Side-chain changes at the interface of an antibody Fv and a Sel1 repeat protein

A site that mixes exposed hydrophobic side chains with charges of both signs poses a chemical problem: a binder must cover the nonpolar surface without leaving charged groups stripped of water and unpaired. The N-terminal helices and connecting loop of this target, a Sel1 repeat family protein from Pseudomonas, form such a site. All structures and effects described here are a structural model's predictions, plausible but untested by experiment.

The target sequence is: MRVAEWLLDSPRLSDSHNAKHLAGRLLKQPAREGVVAAQSRLGQLMCRECGNARDRRIGQDLLRSAARAGDRRAQQELGLIDD

The starting antibody Fv is: VH: QVQLVQSGAEVKKPGSSVKVSCKASGGFYDDDLISWVRQAPGQGLEWMGWILPHYNIINYAQKFQGRVIITADESSNTAYMELNSLKSEDTAVYYCAKIEFYYDYYRGGGPVPFFGIWGQGTMVTVSS VL: DIVLTQTPLSLPVSLGDQASISCRSSQSVLNSYGNNFLHWYLQKPGQSPKLLIYKASSRASGVPDRFSGSGSGTDFTLKISRVEAEDLGVYFCSQTYNPFALTFGAGTKLELK

Predicted starting complex, target first:
């Protein structure tokens, strides 16, 4: 989780394919275990970087799960901040 | 408390290779990040790369790409750094260090990493 | 790569003096959350580096309060309010802003006059 956040939160590297790929690998297990921040970050990454409709749907489901748990990042990504 | 214990000093000839070990007392946790840093005599510190042993994810400093191989064996709690095609300018003390993270849950802002725990260093001398 | 420039490279002092060491970064190491990825280490003769200050101004555990760090973005300062013999050695600044290119300053040798 912490290494993934280090990779994604650097403004210089936020557009790096390598940084995004490594972060995605690190976020999968915490997201499966229900860590809300991991679901939010992985869901956002999958929705923005998806190459197919299945990955986009999985990313949206992760974002919805995180948003229901109160995660503001996920709520903003889904456009739910004013609800 | 974690300690990092490195292998002993080595004397090498130019063109050969060296492999330095770094054993973590208490083992590697899932997010443990081990870095390698060297220091030539009378010189500053130079980062070589890091490894996440649990995930086998490795990144090298650009300068060492192609000459350094960083590995880890989770079953023996040991990380390794191998430097190939040695030259006299590779004479240095080689350190392993564990990256530690500060995270302020109340203020947020994500984790801030730093070199926390350092091994004792391994002198590698390259001479003909 | 982010270049860290330390001044001075050598700092002769008498015990009890105040000491001040500068570290200037070629790029900002301040993230969008307000955290500086700039850290200070002391390396005593024959020893490994030891963390003194992380996040520009936070003292590591066990570090005396005579050590203080300040600055943000590109300009950072380490101060020792009253130098003791155990403070002698080489001080390094370090940045971890770039996960793929961690860098160090060249060091400042704190030594007796």
């Amino acid at each position: 989780m912490r290494v993934a956040e280090w990779l994604l939160d650097s403004p210089r590297l936020s557009d790096s394919h390598n940084a995004k790929h490594l972060a995605g690998r690190l976020l999968k297990q915490p997201a499966r275990e229900g860590v809300v921040a991991a679901q939010s970050r992985l869901g956002q990454l999958m929705c923005r970087e998806c190459g197919n409709a299945r990955d986009r749907r999985i990313g949206q489901d992760l974002l919805r799960s995180a948003a229901r748990a109160g995660d503001r990042r996920a709520q903003q990504e889904l456009g739910l901040i004013d609800d | 408390q974690v300690q990092l214990v490195q292998s002993g000093a080595e004397v090498k000839k130019p063109g050969s290779s060296v492999k330095v070990s770094c054993k973590a007392s208490g083992g590697f946790y899932d997010d443990d990040l081990i870095s390698w840093v060297r220091q030539a005599p009378g010189q500053g510190l130079e980062w070589m790369g890091w490894i996440l042993p649990h995930y086998n994810i490795i990144n090298y400093a650009q300068k060492f790409q192609g000459r350094v191989i960083i590995t880890a064996d989770e079953s023996s709690n040991t990380a390794y750094m191998e430097l190939n095609s040695l030259k006299s300018e590779d004479t240095a003390v080689y350190y392993c260090a564990k990256i530690e993270f500060y995270y302020d849950y109340y203020r947020g802002g994500g984790p801030v990493p730093f070199f926390g725990i350092w091994g004792q260093g391994t002198m590698v001398t390259v001479s003909s | 790569d982010i270049v860290l420039t330390q001044t001075p490279l050598s700092l002769p002092v008498s015990l009890g003096d105040q000491a001040s060491i500068s570290c200037r970064s070629s790029q900002s190491v301040l993230n969008s959350y307000g955290n500086n990825f700039l850290h200070w280490y002391l390396q005593k003769p024959g020893q490994s580096p030891k963390l003194l200050i992380y996040k520009a101004s936070s003292r590591a555990s066990g570090v005396p309060d005579r050590f203080s760090g300040s600055g943000s973005g590109t300009d950072f300062t380490l101060k020792i309010s009253r130098v003791e013999a155990e403070d002698l050695g080489v001080y390094f600044c370090s940045q971890t802003y770039n996960p793929f290119a961690l860098t160090f300053g060249a060091g400042t040798k704190l030594e007796l006059k």

Binder residues carry the prefix H: for the heavy chain or L: for the light chain, and target residues have no prefix. Numbering is sequential along each chain.

At the start, target W6 is surrounded by H:L33, H:F101, H:P113, L:P99 and L:L102, and has a backbone hydrogen bond with L:T96. CDR-H2 covers L26, while CDR-L3 extends over L7, P11, L13, A19 and L22.

The first step changes G to Q at position H:110 and Y to Q at position L:33, and is predicted to weaken binding. Both original residues, in CDR-H3 and CDR-L1 respectively, only graze D9, and the tyrosine also brushes R73. The variant cannot be placed reliably, and such marginal contacts do not explain the loss.

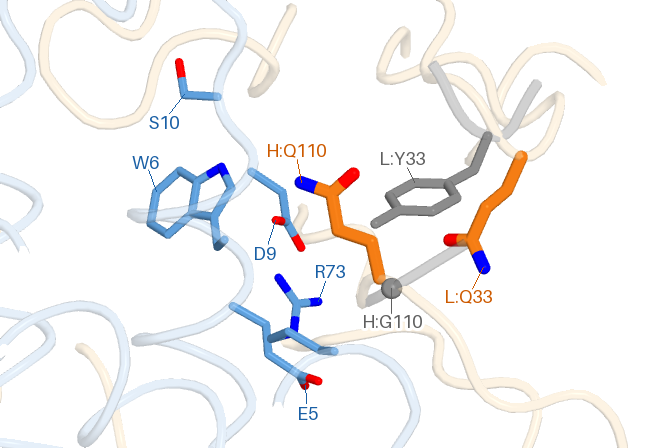
G to Q at H:110 and Y to Q at L:33 near W6, D9 and R73, with old side chains gray, new ones orange and target residues blue. Here and below, any dashes link polar atoms that lie close in one sampled model; some don't hold up in repeat predictions, and the text doesn't count them.

With Y to W at position H:105 and P to L at position H:111, the modelled interface deteriorates. Within CDR-H3, H:Y105 has no persistent target contact, whereas H:P111 rests against R2 and E5. No dependable pose emerges for the variant. Proline restricts the backbone, so its removal may loosen the loop, although the larger tryptophan could also be responsible.

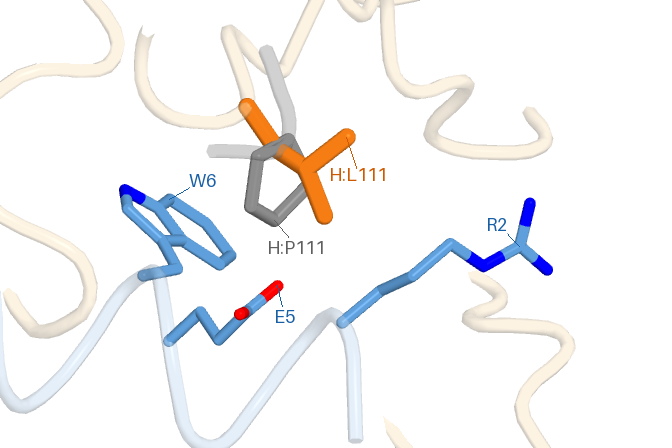
P to L at H:111, beside R2, E5 and W6.

Changing I to V at position H:57 leaves predicted binding about the same, so the starting design remains the running best. In CDR-H2, the isoleucine lies against R25 and L26, while the shorter valine meets L22. Elsewhere, contacts with W6 and S10 appear as others with R12 and L13 disappear. The position seems to tolerate a smaller branched hydrophobic residue.

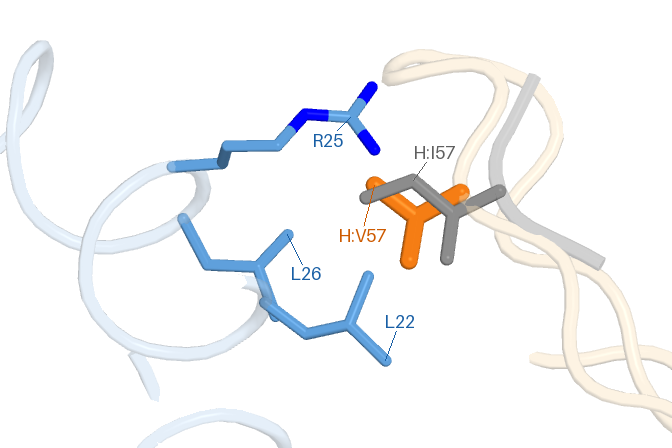
I to V at H:57, with L22, R25 and L26.

The next step combines P to N at position H:113 with Y to T at position L:33, and the modelled interface is of much the same quality. The asparagine keeps the proline's contact with W6. The threonine settles against D9, which the tyrosine only skims, and neighbouring L:S32 gains hydrogen bonding to the D9 backbone. These added contacts bring no evident benefit, and neither mutation is kept.

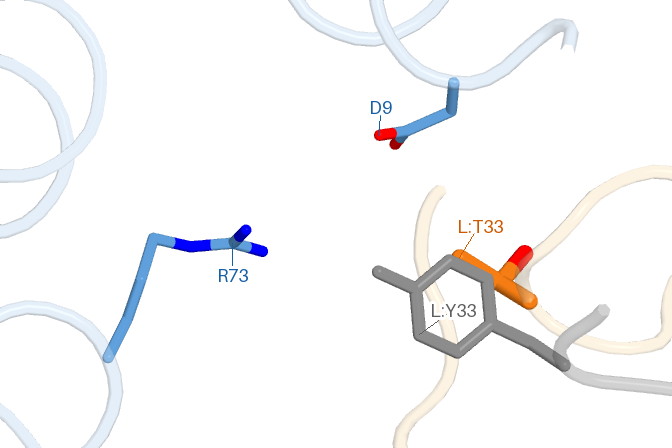
Y to T at L:33, with D9 and R73.

Mutating W to V at position H:50 and P to Y at position L:99 is predicted to weaken binding. H:W50 makes only glancing contact with W6, but L:P99 in CDR-L3 fits against W6, L7 and L13. The variant's placement is uncertain. A bulky tyrosine may not fit where the compact proline does, and shrinking the tryptophan may leave a cavity.

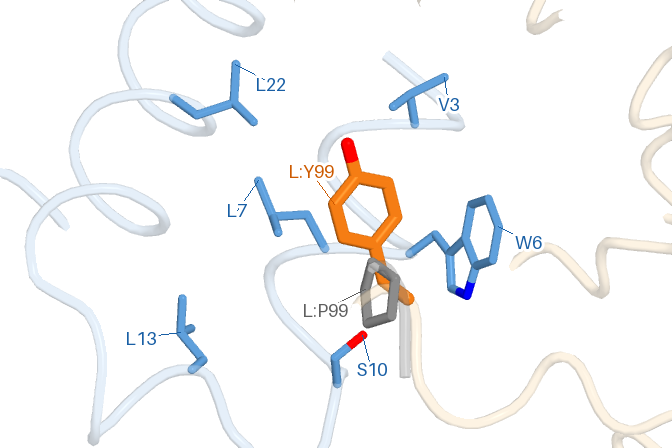
P to Y at L:99, among W6, L7, S10 and L13.

The modelled interface deteriorates when D to Y at position H:31 accompanies I to Q at position H:57. The CDR-H1 aspartate lies at the fringe of M1, R2 and V3, and the isoleucine covers R25 and L26. Without a trustworthy pose, the cause is conjectural: the pair removes a negative charge near R2 and puts a polar amide beside a leucine.

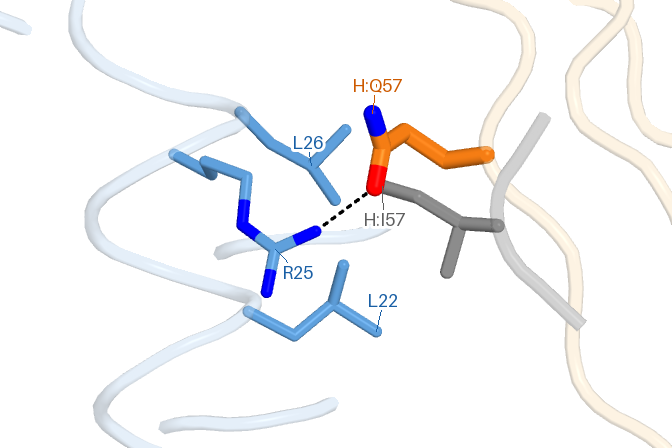
I to Q at H:57, near L22, R25 and L26.

Pairing D to L at position H:31 with T to F at position L:96 is predicted to weaken binding. The charge near R2 is again removed, and no reliable arrangement is found. The hydrogen bond from L:T96 to W6 uses the backbone and could in principle survive substitution, but a phenyl ring may crowd the surroundings enough to displace it.

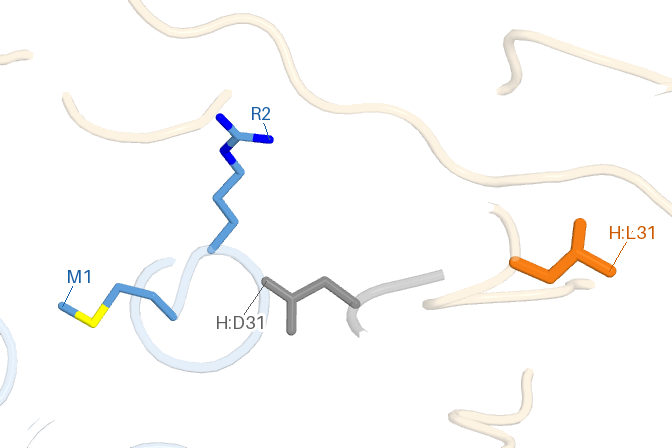
D to L at H:31 near M1 and R2, with the variant laid onto the earlier design's pose.

With Y to S at position H:106 and Y to R at position L:97, the modelled interface improves, and both mutations enter the running best. Neither residue at H:106 contacts the target steadily. At L:97, the tyrosine simply lies against P11, whereas the arginine keeps that contact, forms a salt bridge with D9 and hydrogen bonds to its backbone. A long, positively tipped side chain suits an acid next to a proline, making it the likelier contributor, though its effect is not isolated. Elsewhere, L:D1 pairs with R12 in place of L:Q27, H:W50 meets W6 and L7, and CDR-L3 leaves L13.

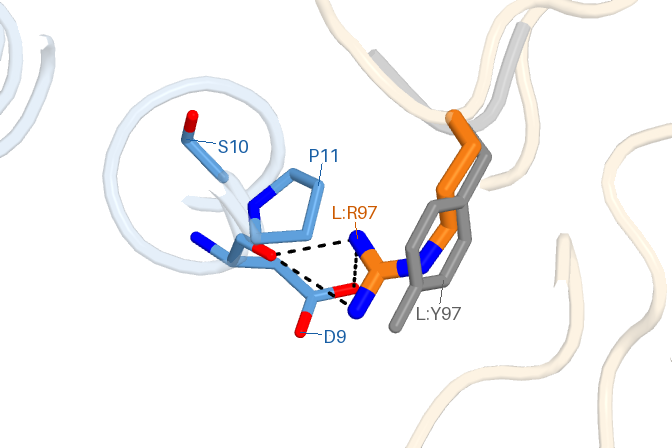
Y to R at L:97, with D9, S10 and P11.

Changing F to M at position L:37 and R to K at position L:97 is predicted to weaken binding. Both residues at L:37 are peripheral to W6. The lysine retains the positive charge but only brushes W6, D9 and P11, without the arginine's salt bridge or hydrogen bond. L:N31 also loses its bond to D9, although L:S32 gains one. Charge alone may therefore be insufficient, with arginine's reach and broad guanidinium group also mattering.

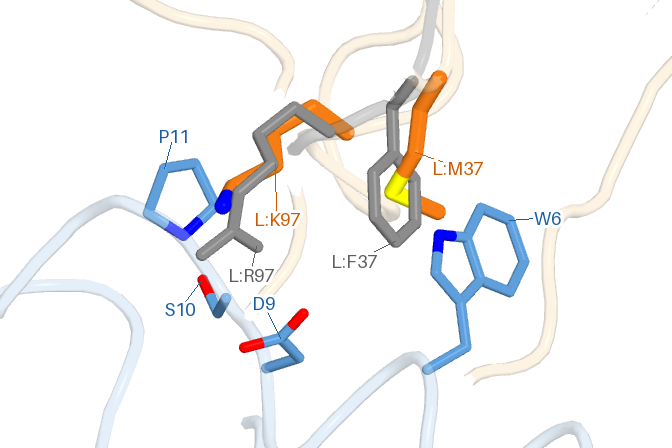
R to K at L:97 and F to M at L:37, near W6, D9 and P11.

After R to S at position L:97 and F to L at position L:100, the modelled interface deteriorates. The serine offers a backbone hydrogen bond to S10 in place of the interactions with D9 and P11. The phenylalanine spans L7, D15, A19 and L22, whereas the leucine meets L13 instead. Some heavy-chain packing on V3, W6 and L7 is also lost. Either mutation could account for the decline.

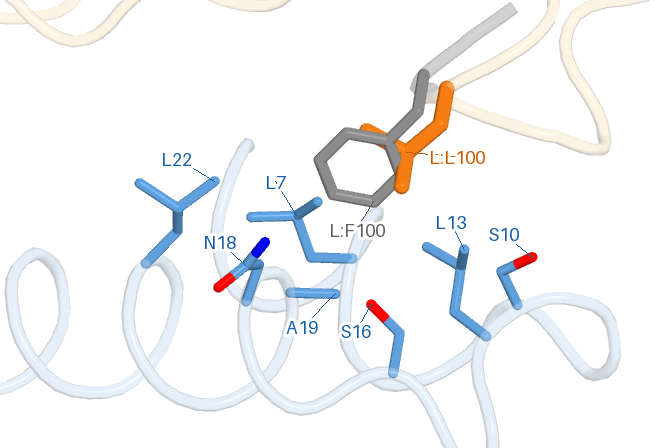
F to L at L:100, among L7, L13, A19 and L22.

The step combining I to D at position H:57 with P to G at position H:113 is predicted to weaken binding. The aspartate forms a salt bridge with R25 and still touches L22, but gives up L26. The glycine retains little of the proline's contact with W6, and the pairing of L:D1 with R12 disappears. A new salt bridge may fail to repay the cost of desolvation and lost hydrophobic packing, though this step cannot separate the two mutations.

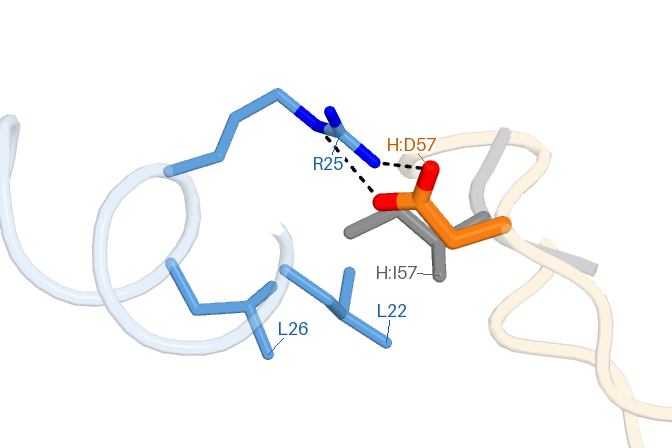
I to D at H:57, beside L22, R25 and L26.

With N to K at position H:59 and F to H at position L:100, the modelled interface deteriorates sharply. The asparagine lightly touches N18 and L22, adjoining the patch under the phenylalanine. The variant has no credible pose. Placing a charge and a polar ring around L22 plausibly disrupts the covering of this largely nonpolar surface.

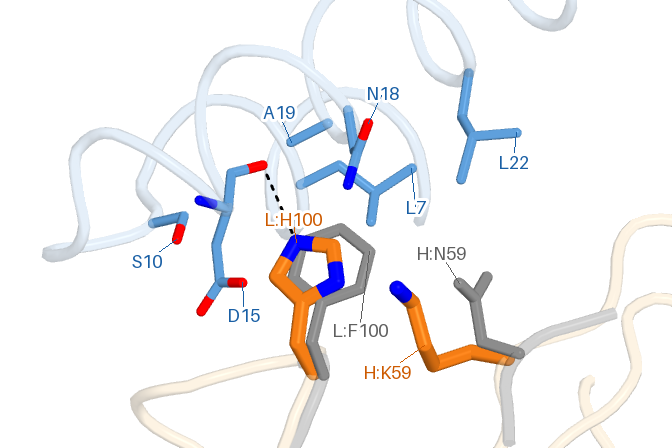
F to H at L:100 and N to K at H:59, with L7, N18, A19 and L22.

The single mutation N to H at position L:98 is predicted to strengthen binding and joins the running best. The asparagine lies against P11, while the histidine extends across both P11 and R12. Here the gain belongs to one mutation, probably because the flat imidazole ring covers more of the target loop while remaining polar enough for its surroundings.

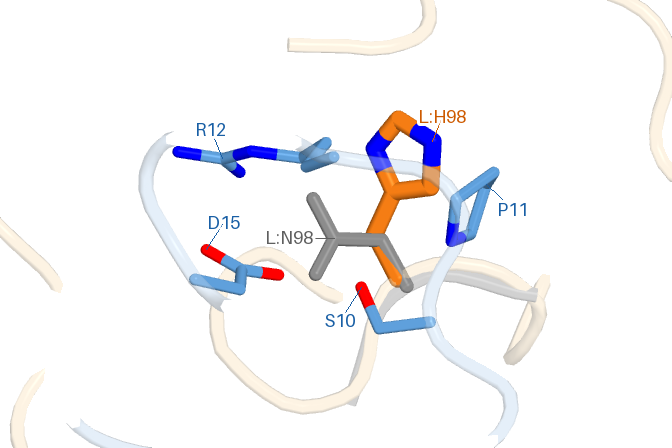
N to H at L:98, near P11, R12 and D15.

When Y to W at position H:103 is combined with P to G at position H:113, the modelled interface improves, and both are carried forward. The tyrosine contacts R2, whereas the larger indole spreads over M1, R2 and E5. The glycine largely withdraws from W6, but H:P111 now meets that residue, and H:Y55 gains a backbone hydrogen bond to R25. Since the same glycine appears in an unfavourable pair earlier, tryptophan is the more plausible source of the gain, although neither is tested alone.

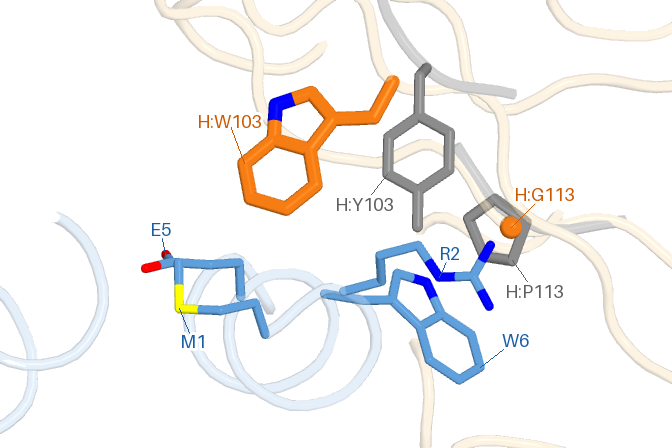
Y to W at H:103 and P to G at H:113, with M1, R2, E5 and W6.

Changing W to Y at position H:50 makes no appreciable difference to predicted binding, and the tryptophan stays. The tyrosine lies against W6 where the tryptophan meets L7. L:T96 gains packing on W6, while H:N59 loses its hydrogen bond to N18. These exchanges appear to balance.

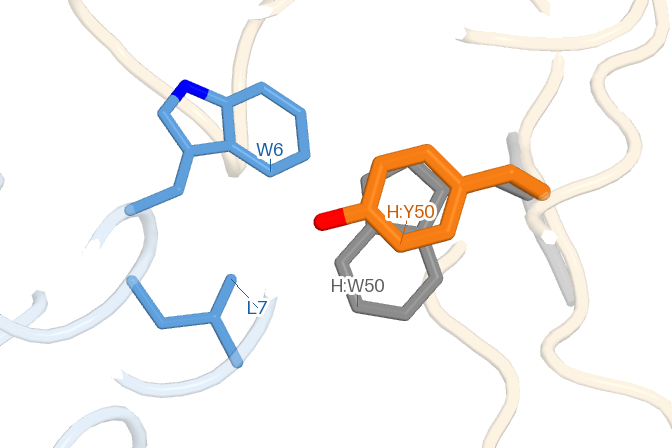
W to Y at H:50, beside W6 and L7.

The best design overall thus differs from the start by H:W103, H:S106, H:G113, L:R97 and L:H98. It is predicted to bind far better than the starting Fv, with moderate confidence in the modelled interface.

Its sequence is: VH: QVQLVQSGAEVKKPGSSVKVSCKASGGFYDDDLISWVRQAPGQGLEWMGWILPHYNIINYAQKFQGRVIITADESSNTAYMELNSLKSEDTAVYYCAKIEFYWDYSRGGGPVGFFGIWGQGTMVTVSS VL: DIVLTQTPLSLPVSLGDQASISCRSSQSVLNSYGNNFLHWYLQKPGQSPKLLIYKASSRASGVPDRFSGSGSGTDFTLKISRVEAEDLGVYFCSQTRHPFALTFGAGTKLELK

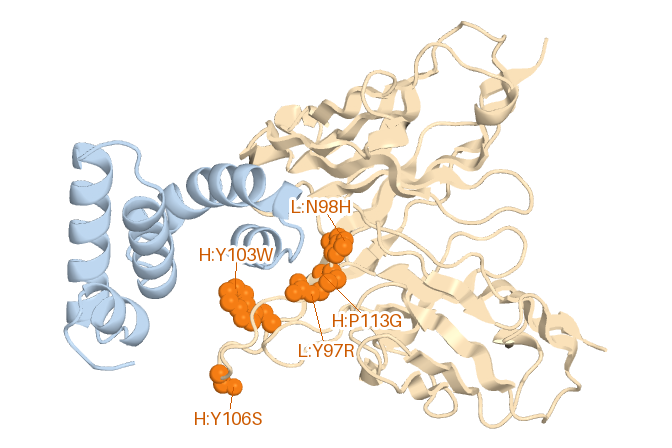
The whole final complex, with the target pale blue, the binder pale orange and side chains that differ from the start as orange spheres.

For this target, the predictions favour a hydrophobic centre bordered by matched polar groups. H:L33, H:F101, H:P111, L:P99 and L:L102 enclose W6. Phenylalanine at L:100 covers L7, A19 and L22, isoleucine or valine suits H:57, and either tryptophan or tyrosine serves at H:50. At the border, the favoured design sets arginine at L:97 against D9, histidine at L:98 over P11 and R12, and a broad aromatic ring at H:103 across M1, R2 and E5, while H:D31 and L:D1 pair with R2 and R12 respectively.

The cautions are less certain, because each comes from paired mutations. The predictions argue against polar residues at H:57, leucine or histidine at L:100, lysine or serine at L:97, removing the acid at H:31, and putting bulkier side chains at H:111, L:96 or L:99.